# Side-chain replacements in a minibinder against a YokE-like PH domain

The target was a YokE-like PH domain-containing protein from Bacillaceae, possibly one domain of a longer chain. Its site spanned several β-strands and nearby loops, with an open strand edge, charged side chains and an aromatic patch.

Target sequence: MKAIYSQPYLIVNREIINNEQIYLQSEKYIFLFVDQIITSKDKFNIEEVLDLSYKLLSTNYCLLYLHTNQGIFTYKVESPPDKFIEEFVKLKRTY

Starting binder, 82 residues: MSKIILEVEFEENGKTVRKTFEFDDLEELLEAIKEFMKRGALSVRVEHGDLDRLLRFEFDMPEENEDALELFLEIVKRKIEN

Predicted complex (target, then binder):
Amino acid sequence: MKAIYSQPYLIVNREIINNEQIYLQSEKYIFLFVDQIITSKDKFNIEEVLDLSYKLLSTNYCLLYLHTNQGIFTYKVESPPDKFIEEFVKLKRTY
Amino acid sequence: MSKIILEVEFEENGKTVRKTFEFDDLEELLEAIKEFMKRGALSVRVEHGDLDRLLRFEFDMPEENEDALELFLEIVKRKIEN
């Protein structure tokens, strides 16, 4: 199955370098397929995902919300995820 | 090209084991990632650059997905080649 789009999101890892704790940022991905959305921890059929929305937190970060029948899943993204939402809406329109 | 660091997680005897590899060739890195994932790696992390400008990309999936892996590899290739 071919992916339509990938939405990067951010996680923060704590690392110990020279006996000091530092926090490093990593990019992970939400993959949109024709029939599902897949992340590292979760797999959703498209019909299980009811809506996507986001909230702007600052000039650098948004919170992306996946509203599913299993609850709300939240991802930190660097910019408004307009393209991801656009592609999702296209899929929801198909029969 | 500066060094590219690959961290790979495996499960061995019920324990998570982490191994680190260095590459200076992008194509060798991409092939290594494919091989580790075929052998059942739990996750991979690619690091490139200095701490001030560190690029870090992570891939882990709840189950095997060749299409997602290929997309991840294309992302890594594109970002590192720039």
């Amino acid at each position: 199955m071919k992916a339509i789009y990938s939405q990067p999101y951010l996680i923060v890892n704590r690392e110990i370098i020279n006996n000091e704790q530092i926090y490093l940022q990593s990019e992970k991905y939400i993959f949109l397929f024709v029939d599902q959305i897949i992340t590292s921890k979760d797999k959703f059929n498209i019909e299980e995902v009811l809506d996507l929305s986001y909230k702007l937190l600052s000039t650098n970060y948004c919170l992306l919300y996946l509203h599913t029948n299993q609850g709300i899943f939240t991802y930190k993204v660097e910019s408004p995820p307009d393209k991801f939402i656009e592609e999702f809406v296209k899929l929801k329109r198909t029969y | 090209m500066s060094k590219i660091i690959l961290e790979v997680e495996f499960e061995e005897n019920g324990k998570t084991v982490r191994k680190t590899f260095e590459f200076d060739d992008l194509e060798e890195l991409l092939e290594a990632i494919k091989e580790f994932m075929k052998r059942g790696a739990l996750s991979v992390r690619v690091e490139h650059g200095d701490l001030d400008r560190l690029l870090r990309f992570e891939f882990d999936m709840p189950e095997e997905n060749e299409d997602a892996l290929e997309l991840f590899l294309e992302i890594v290739k594109r970002k590192i080649e720039n």

The binder's fourth strand paired with the target backbone at Glu27. The following loop reached target Lys28 and Lys43, and the binder's second helix lay over target Tyr29 and Phe31. Every structure and binding outcome here came from computation, not experiment. Each trial made one replacement in the parent, the best design up to that point.

## Trial 1: M61F

Binder Met61, in the loop after strand 4, rested against target Phe31 and Ile38. With phenylalanine, predicted binding was far weaker, and the parent was kept. The variant could not be placed reliably on the target. A rigid ring may not have fitted where the flexible methionine did.

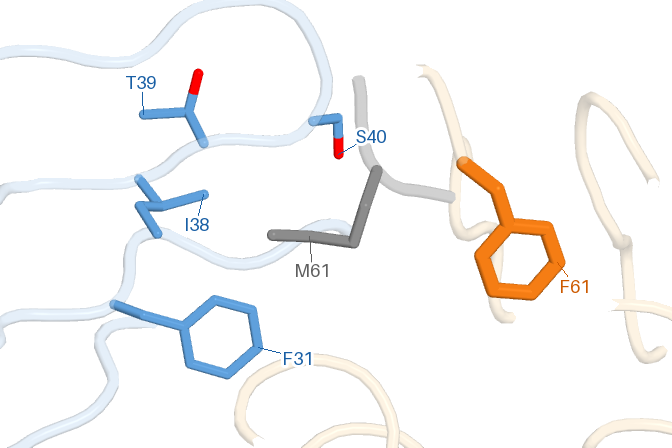
M61F beside target Phe31, Ile38 and Ser40, with the old side chain gray, the new one orange and target residues blue. In every panel, a dashed line is a polar contact in that particular model; only those that persist from model to model count as bonds in the text.

## Trial 2: D60F

In the same binder loop, Asp60 formed a salt bridge with target Lys28. The calculation strongly disfavored phenylalanine, so aspartate stayed. No dependable binding geometry emerged. Losing the charge pair was a plausible cause, perhaps compounded by a bulky hydrophobic group in polar surroundings.

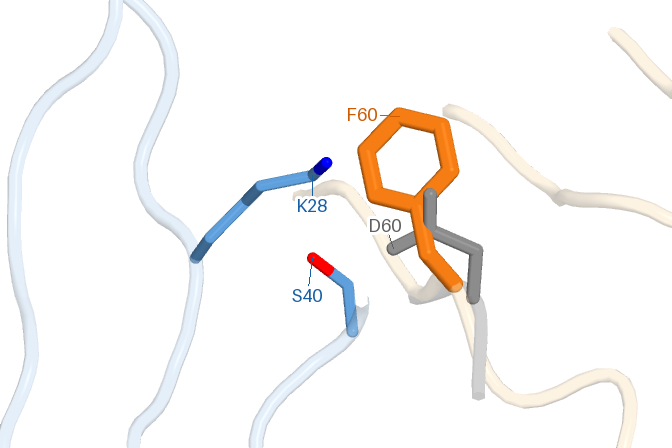
D60F laid onto the parent's pose, near target Lys28 and Ser40.

## Trial 3: F57L

Phe57, on binder strand 4, lay against target Glu27. Computed binding went up with leucine, and this variant became the parent. Leu57 kept the same contact, while binder Asp60 gained a hydrogen bond to target Ser40. The smaller hydrophobic side chain may have let the paired strands settle together more easily.

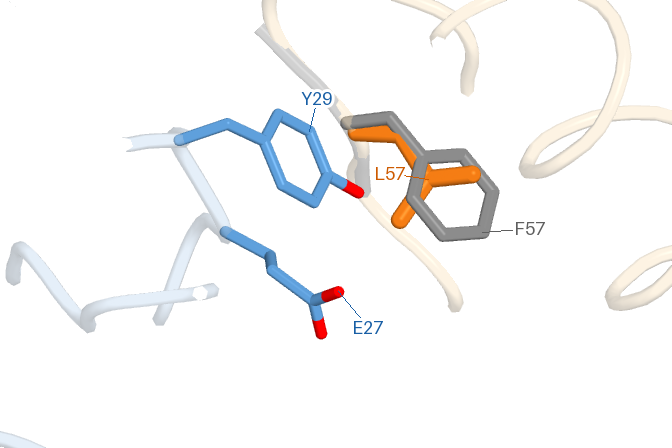
F57L with target Glu27 and Tyr29.

## Trial 4: N65D

Binder loop residue Asn65 only grazed target Phe33 and Ile38. The modelled interaction got much weaker with aspartate, and the replacement was dropped. Asp65 had no persistent contact with the target. So small a contact change did not explain the loss, though an unpaired charge near hydrophobic residues could have been costly.

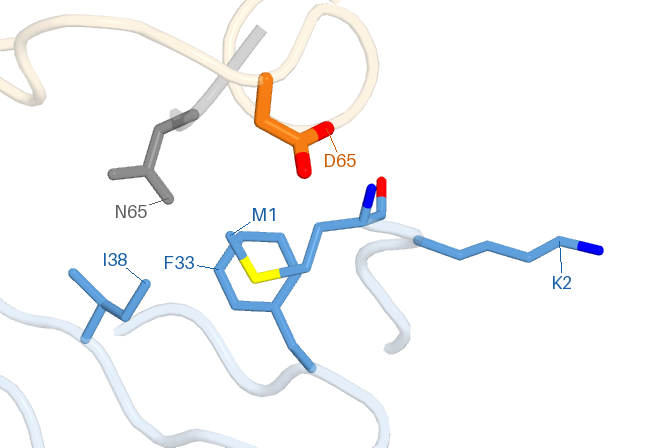
N65D near target Met1, Lys2, Phe33 and Ile38.

## Trial 5: F59Y

Phe59 of binder strand 4 touched target Phe31. Tyrosine left predicted binding about the same, and the parent stood. Tyr59 still met Phe31, suggesting that the ring supplied the useful packing and the added hydroxyl mattered little.

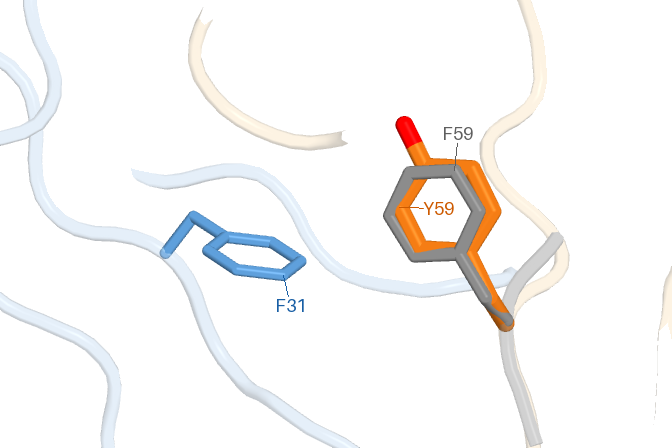
F59Y beside target Phe31.

## Trial 6: R56Y

Arg56, on binder strand 4, made a salt bridge with target Glu15, lay across Leu24 and Ser26, hydrogen-bonded to Ser26 and paired backbones with Glu27. By the score, tyrosine was about equal, and it was not carried forward.

Tyr56 lost the salt bridge but kept the packing and extended the backbone pairing to target Gln25. Binder Arg18 now paired with target Glu15, and binder Leu55 touched target Gln25 and Ser26. These gains probably offset the loss.

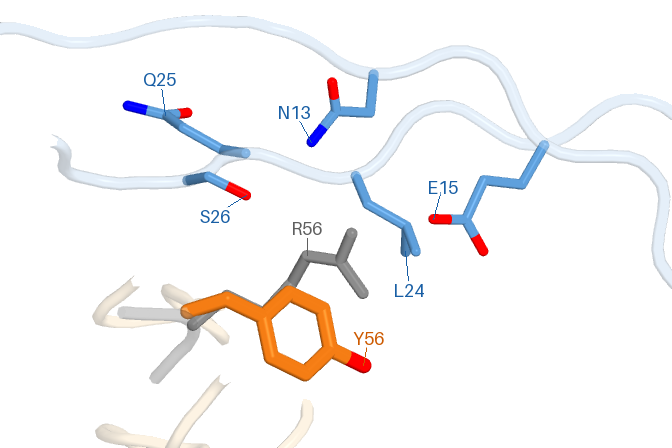
R56Y with target Glu15, Leu24, Gln25 and Ser26.

## Trial 7: D60G

In this parent, binder Asp60 held target Lys28 by a salt bridge and Ser40 by a hydrogen bond. Computed binding went down sharply with glycine, which was discarded. The calculation found no trustworthy arrangement of the complex. Since a large residue and a minimal one had fared alike, the missing carboxylate was the simplest explanation, although glycine may also have loosened the loop.

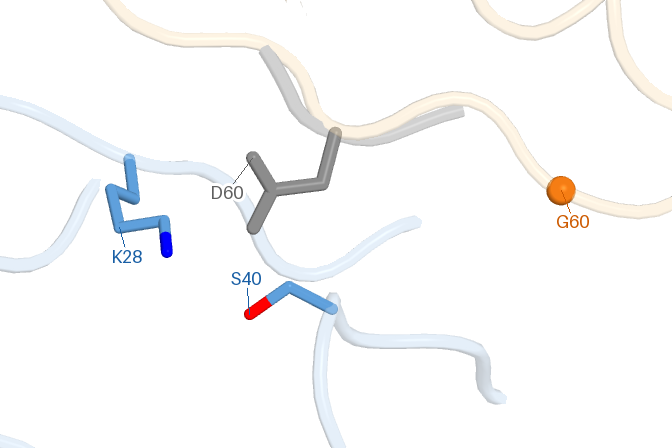
D60G laid onto the parent's pose, beside target Lys28 and Ser40.

## Trial 8: R56V

Valine replaced binder Arg56, which spanned target Leu24 and Ser26 and paired with Glu15. The variant was far inferior by the score, and arginine remained.

Val56 retained only packing against target Ser26 and backbone pairing with Glu27. Binder Glu58 gained a salt bridge to target Lys28 and binder Asn65 met target Phe33, while binder Asp60 lost its bond to target Ser40. Valine suits strands, but it was apparently too short to cover Leu24 as tyrosine had, and Glu15 gained no substitute partner.

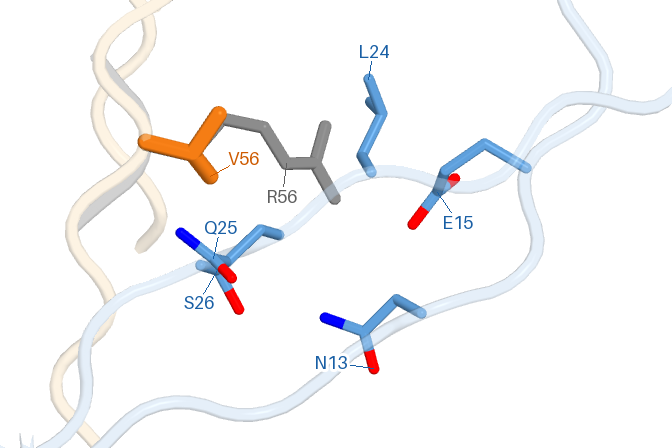
R56V near target Glu15, Leu24 and Ser26.

## Trial 9: K79R

Lys79, on binder helix 2, formed a salt bridge with target Glu27. Arginine was favored by the calculation and joined Leu57 in the new parent. Arg79 kept the bridge, and binder Asp60 lost its hydrogen bond to target Ser40. No new contact explained the gain, but the broad guanidinium group may have engaged the carboxylate with better geometry.

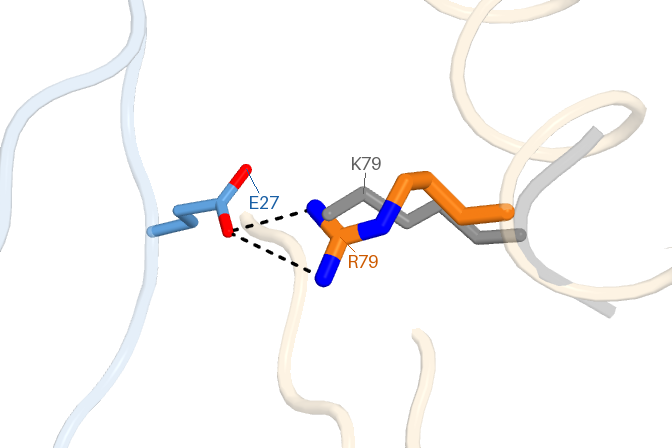
K79R beside target Glu27.

## Trial 10: L57F

Binder Leu57, in contact with target Glu27, was returned to phenylalanine with Arg79 now present. Predicted binding was weaker, so leucine was retained. Phe57 touched the same target residue. The preference for leucine thus held with either lysine or arginine at binder position 79, and probably reflected a finer point of shape.

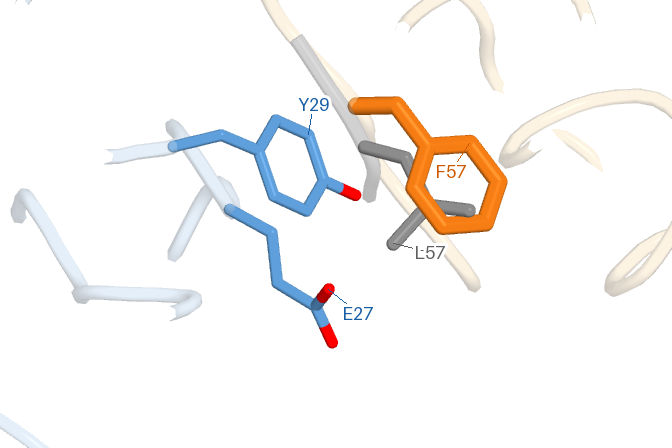
L57F with target Glu27 and Tyr29.

## Trial 11: E58N

Glu58, on binder strand 4, hydrogen-bonded to target Asn13 and Ser26, leaned on Ser26 and paired backbones with Glu27. With asparagine the modelled interaction got weaker, leaving the parent unchanged.

Asn58 kept the pairing, added a bond to the Glu27 backbone and touched target Lys28, but lost Asn13 and Ser26. Binder Asp60 regained target Ser40, while binder Arg56 lost its contacts with target Gln25. The shorter, neutral side chain probably could not reach glutamate's polar partners.

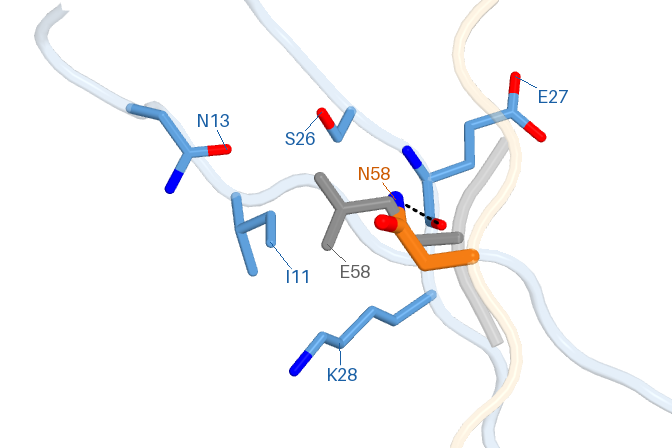
E58N among target Asn13, Ser26, Glu27 and Lys28.

## Trial 12: R56K

Here binder Arg56 bridged to target Glu15 and ran along Leu24, Gln25 and Ser26, hydrogen-bonding to Ser26 and the Gln25 backbone. Lysine was heavily disfavored by the calculation and was set aside.

Lys56 kept just the Ser26 packing and the backbone pairing with target Glu27. Binder Leu71 picked up target Ala3, and binder Asp67 left target Lys2. Positive charge alone seemed insufficient: arginine and tyrosine both offer a broad, flat group that lysine and valine lack.

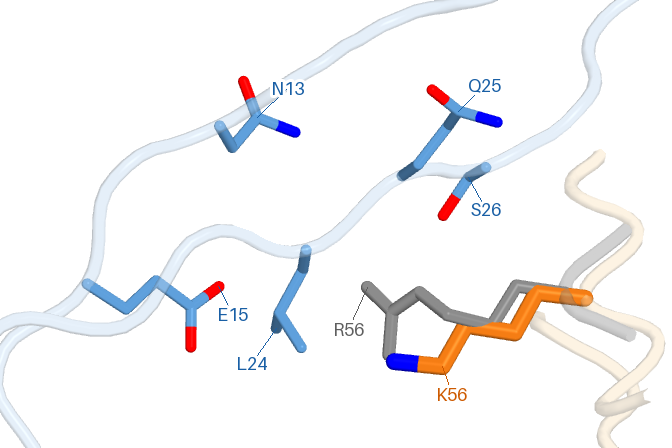
R56K with target Glu15, Leu24, Gln25 and Ser26.

## Trial 13: L71A

Leu71 of binder helix 2 sat against target Ser6 and Phe31. Alanine was superior by the score and entered the parent alongside Leu57 and Arg79.

Ala71 still touched Phe31, which binder Ile75 now reached too. Binder Glu58 lost its bond to target Asn13, and binder Asp67 its contact with target Lys2. Removing bulk may have let the helix sit closer to the aromatic patch.

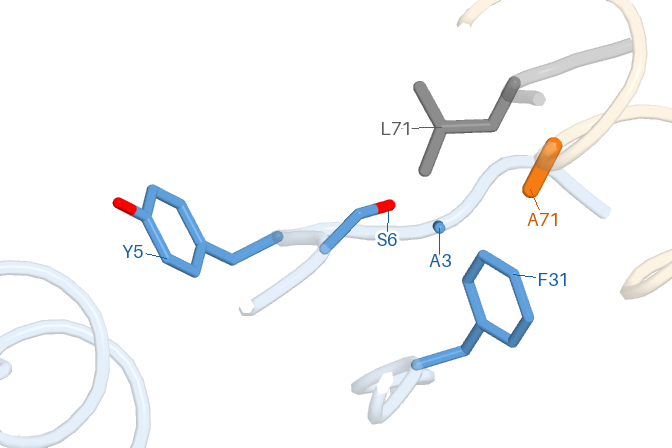
L71A near target Ala3, Tyr5, Ser6 and Phe31.

## Trial 14: E58A

Besides its backbone pairing with target Glu27, binder Glu58 now hydrogen-bonded to target Ser26 and lay against Ser26 and Lys28. Computed binding went far down with alanine, and glutamate was kept. The binder's placement became uncertain. Together with the milder loss for asparagine, this suggested that the position needed both reach and polarity.

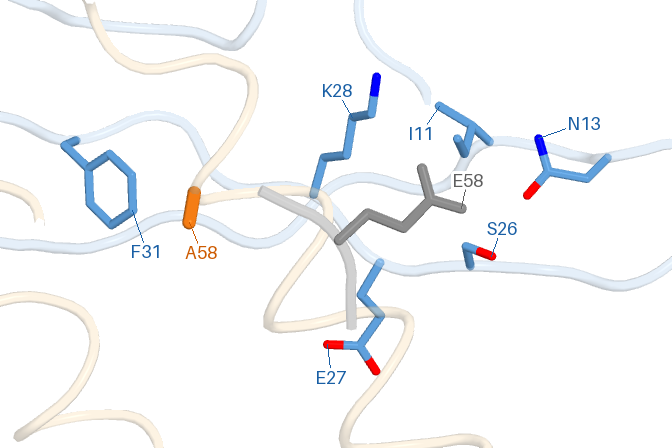
E58A laid onto the parent's pose, with target Asn13, Ser26, Glu27 and Lys28.

## Trial 15: P62Y

Binder loop residue Pro62 touched target Lys41 in this parent. The modelled interaction was essentially unchanged by tyrosine, and proline stayed. Tyr62 also contacted Lys41, so this spot apparently had room for a ring but little to gain from it.

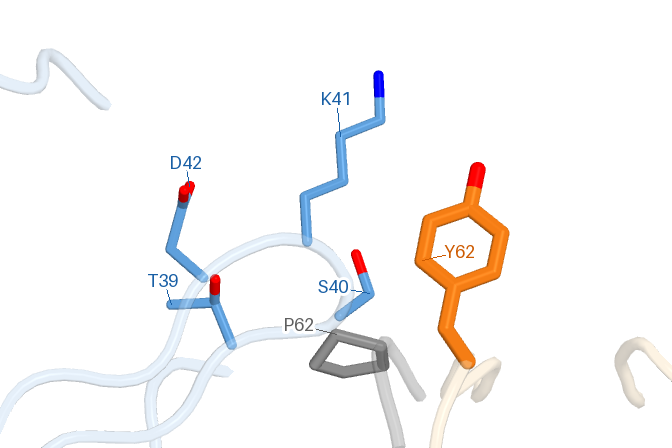
P62Y beside target Thr39, Ser40, Lys41 and Asp42.

## Trial 16: P62S

Serine replaced the same binder Pro62, next to target Lys41. The calculation showed no clear preference, and the parent was retained. Ser62 made no lasting target contact, which implied that neither the Lys41 contact nor proline's rigidity contributed much.

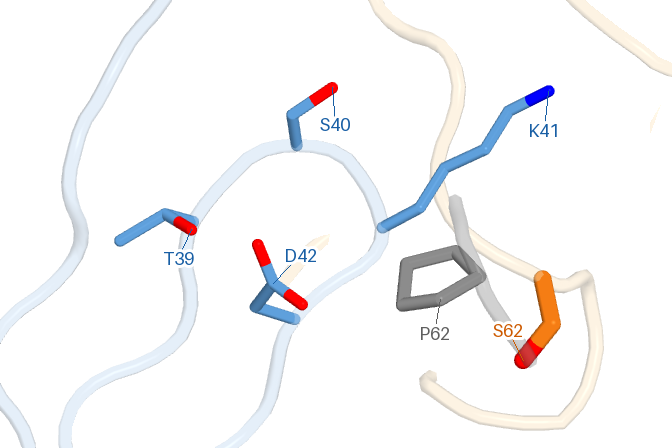
P62S beside target Thr39, Ser40, Lys41 and Asp42.

## Final design: F57L/L71A/K79R

The best design carried F57L/L71A/K79R. Its predicted binding was far stronger than that of the starting design, and its interface was modelled with confidence.

Final sequence: MSKIILEVEFEENGKTVRKTFEFDDLEELLEAIKEFMKRGALSVRVEHGDLDRLLRLEFDMPEENEDALEAFLEIVKRRIEN

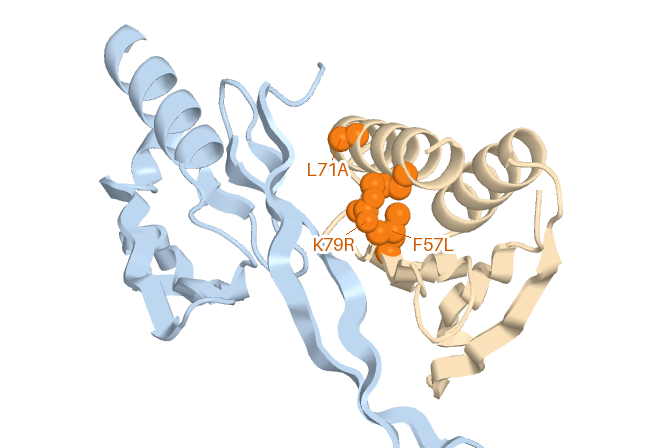
The whole final complex, with the target pale blue, the binder pale orange and the F57L/L71A/K79R side chains as orange spheres.

## What the predictions favored against this target

The predictions favored a binder strand paired with the target backbone at Glu27, supported by long polar side chains. Binder Arg56 reached target Asn13, Glu15, Leu24 and Ser26, with binder Arg45 also engaging Asn13 and Glu15. Tyrosine was a comparable alternative at position 56. Binder Glu58 bonded to target Ser26, and leucine was preferred to phenylalanine at binder position 57.

Complementary charges flanked the strand: binder Asp60 met target Lys28, binder Glu63 (never varied) met target Lys43, and binder Arg79 was favored over lysine opposite target Glu27. Binder Phe59, Ala68, Ala71, Phe72 and Ile75 covered target Tyr29 and Phe31 with a hydrophobic face, where a small side chain was preferred at 71. Binder position 59 accepted tyrosine, and 62 accepted tyrosine or serine.

Within the binder, the calculations argued against shortening Glu58, removing the carboxylate of Asp60, and placing valine or lysine at 56, phenylalanine at 61 or aspartate at 65.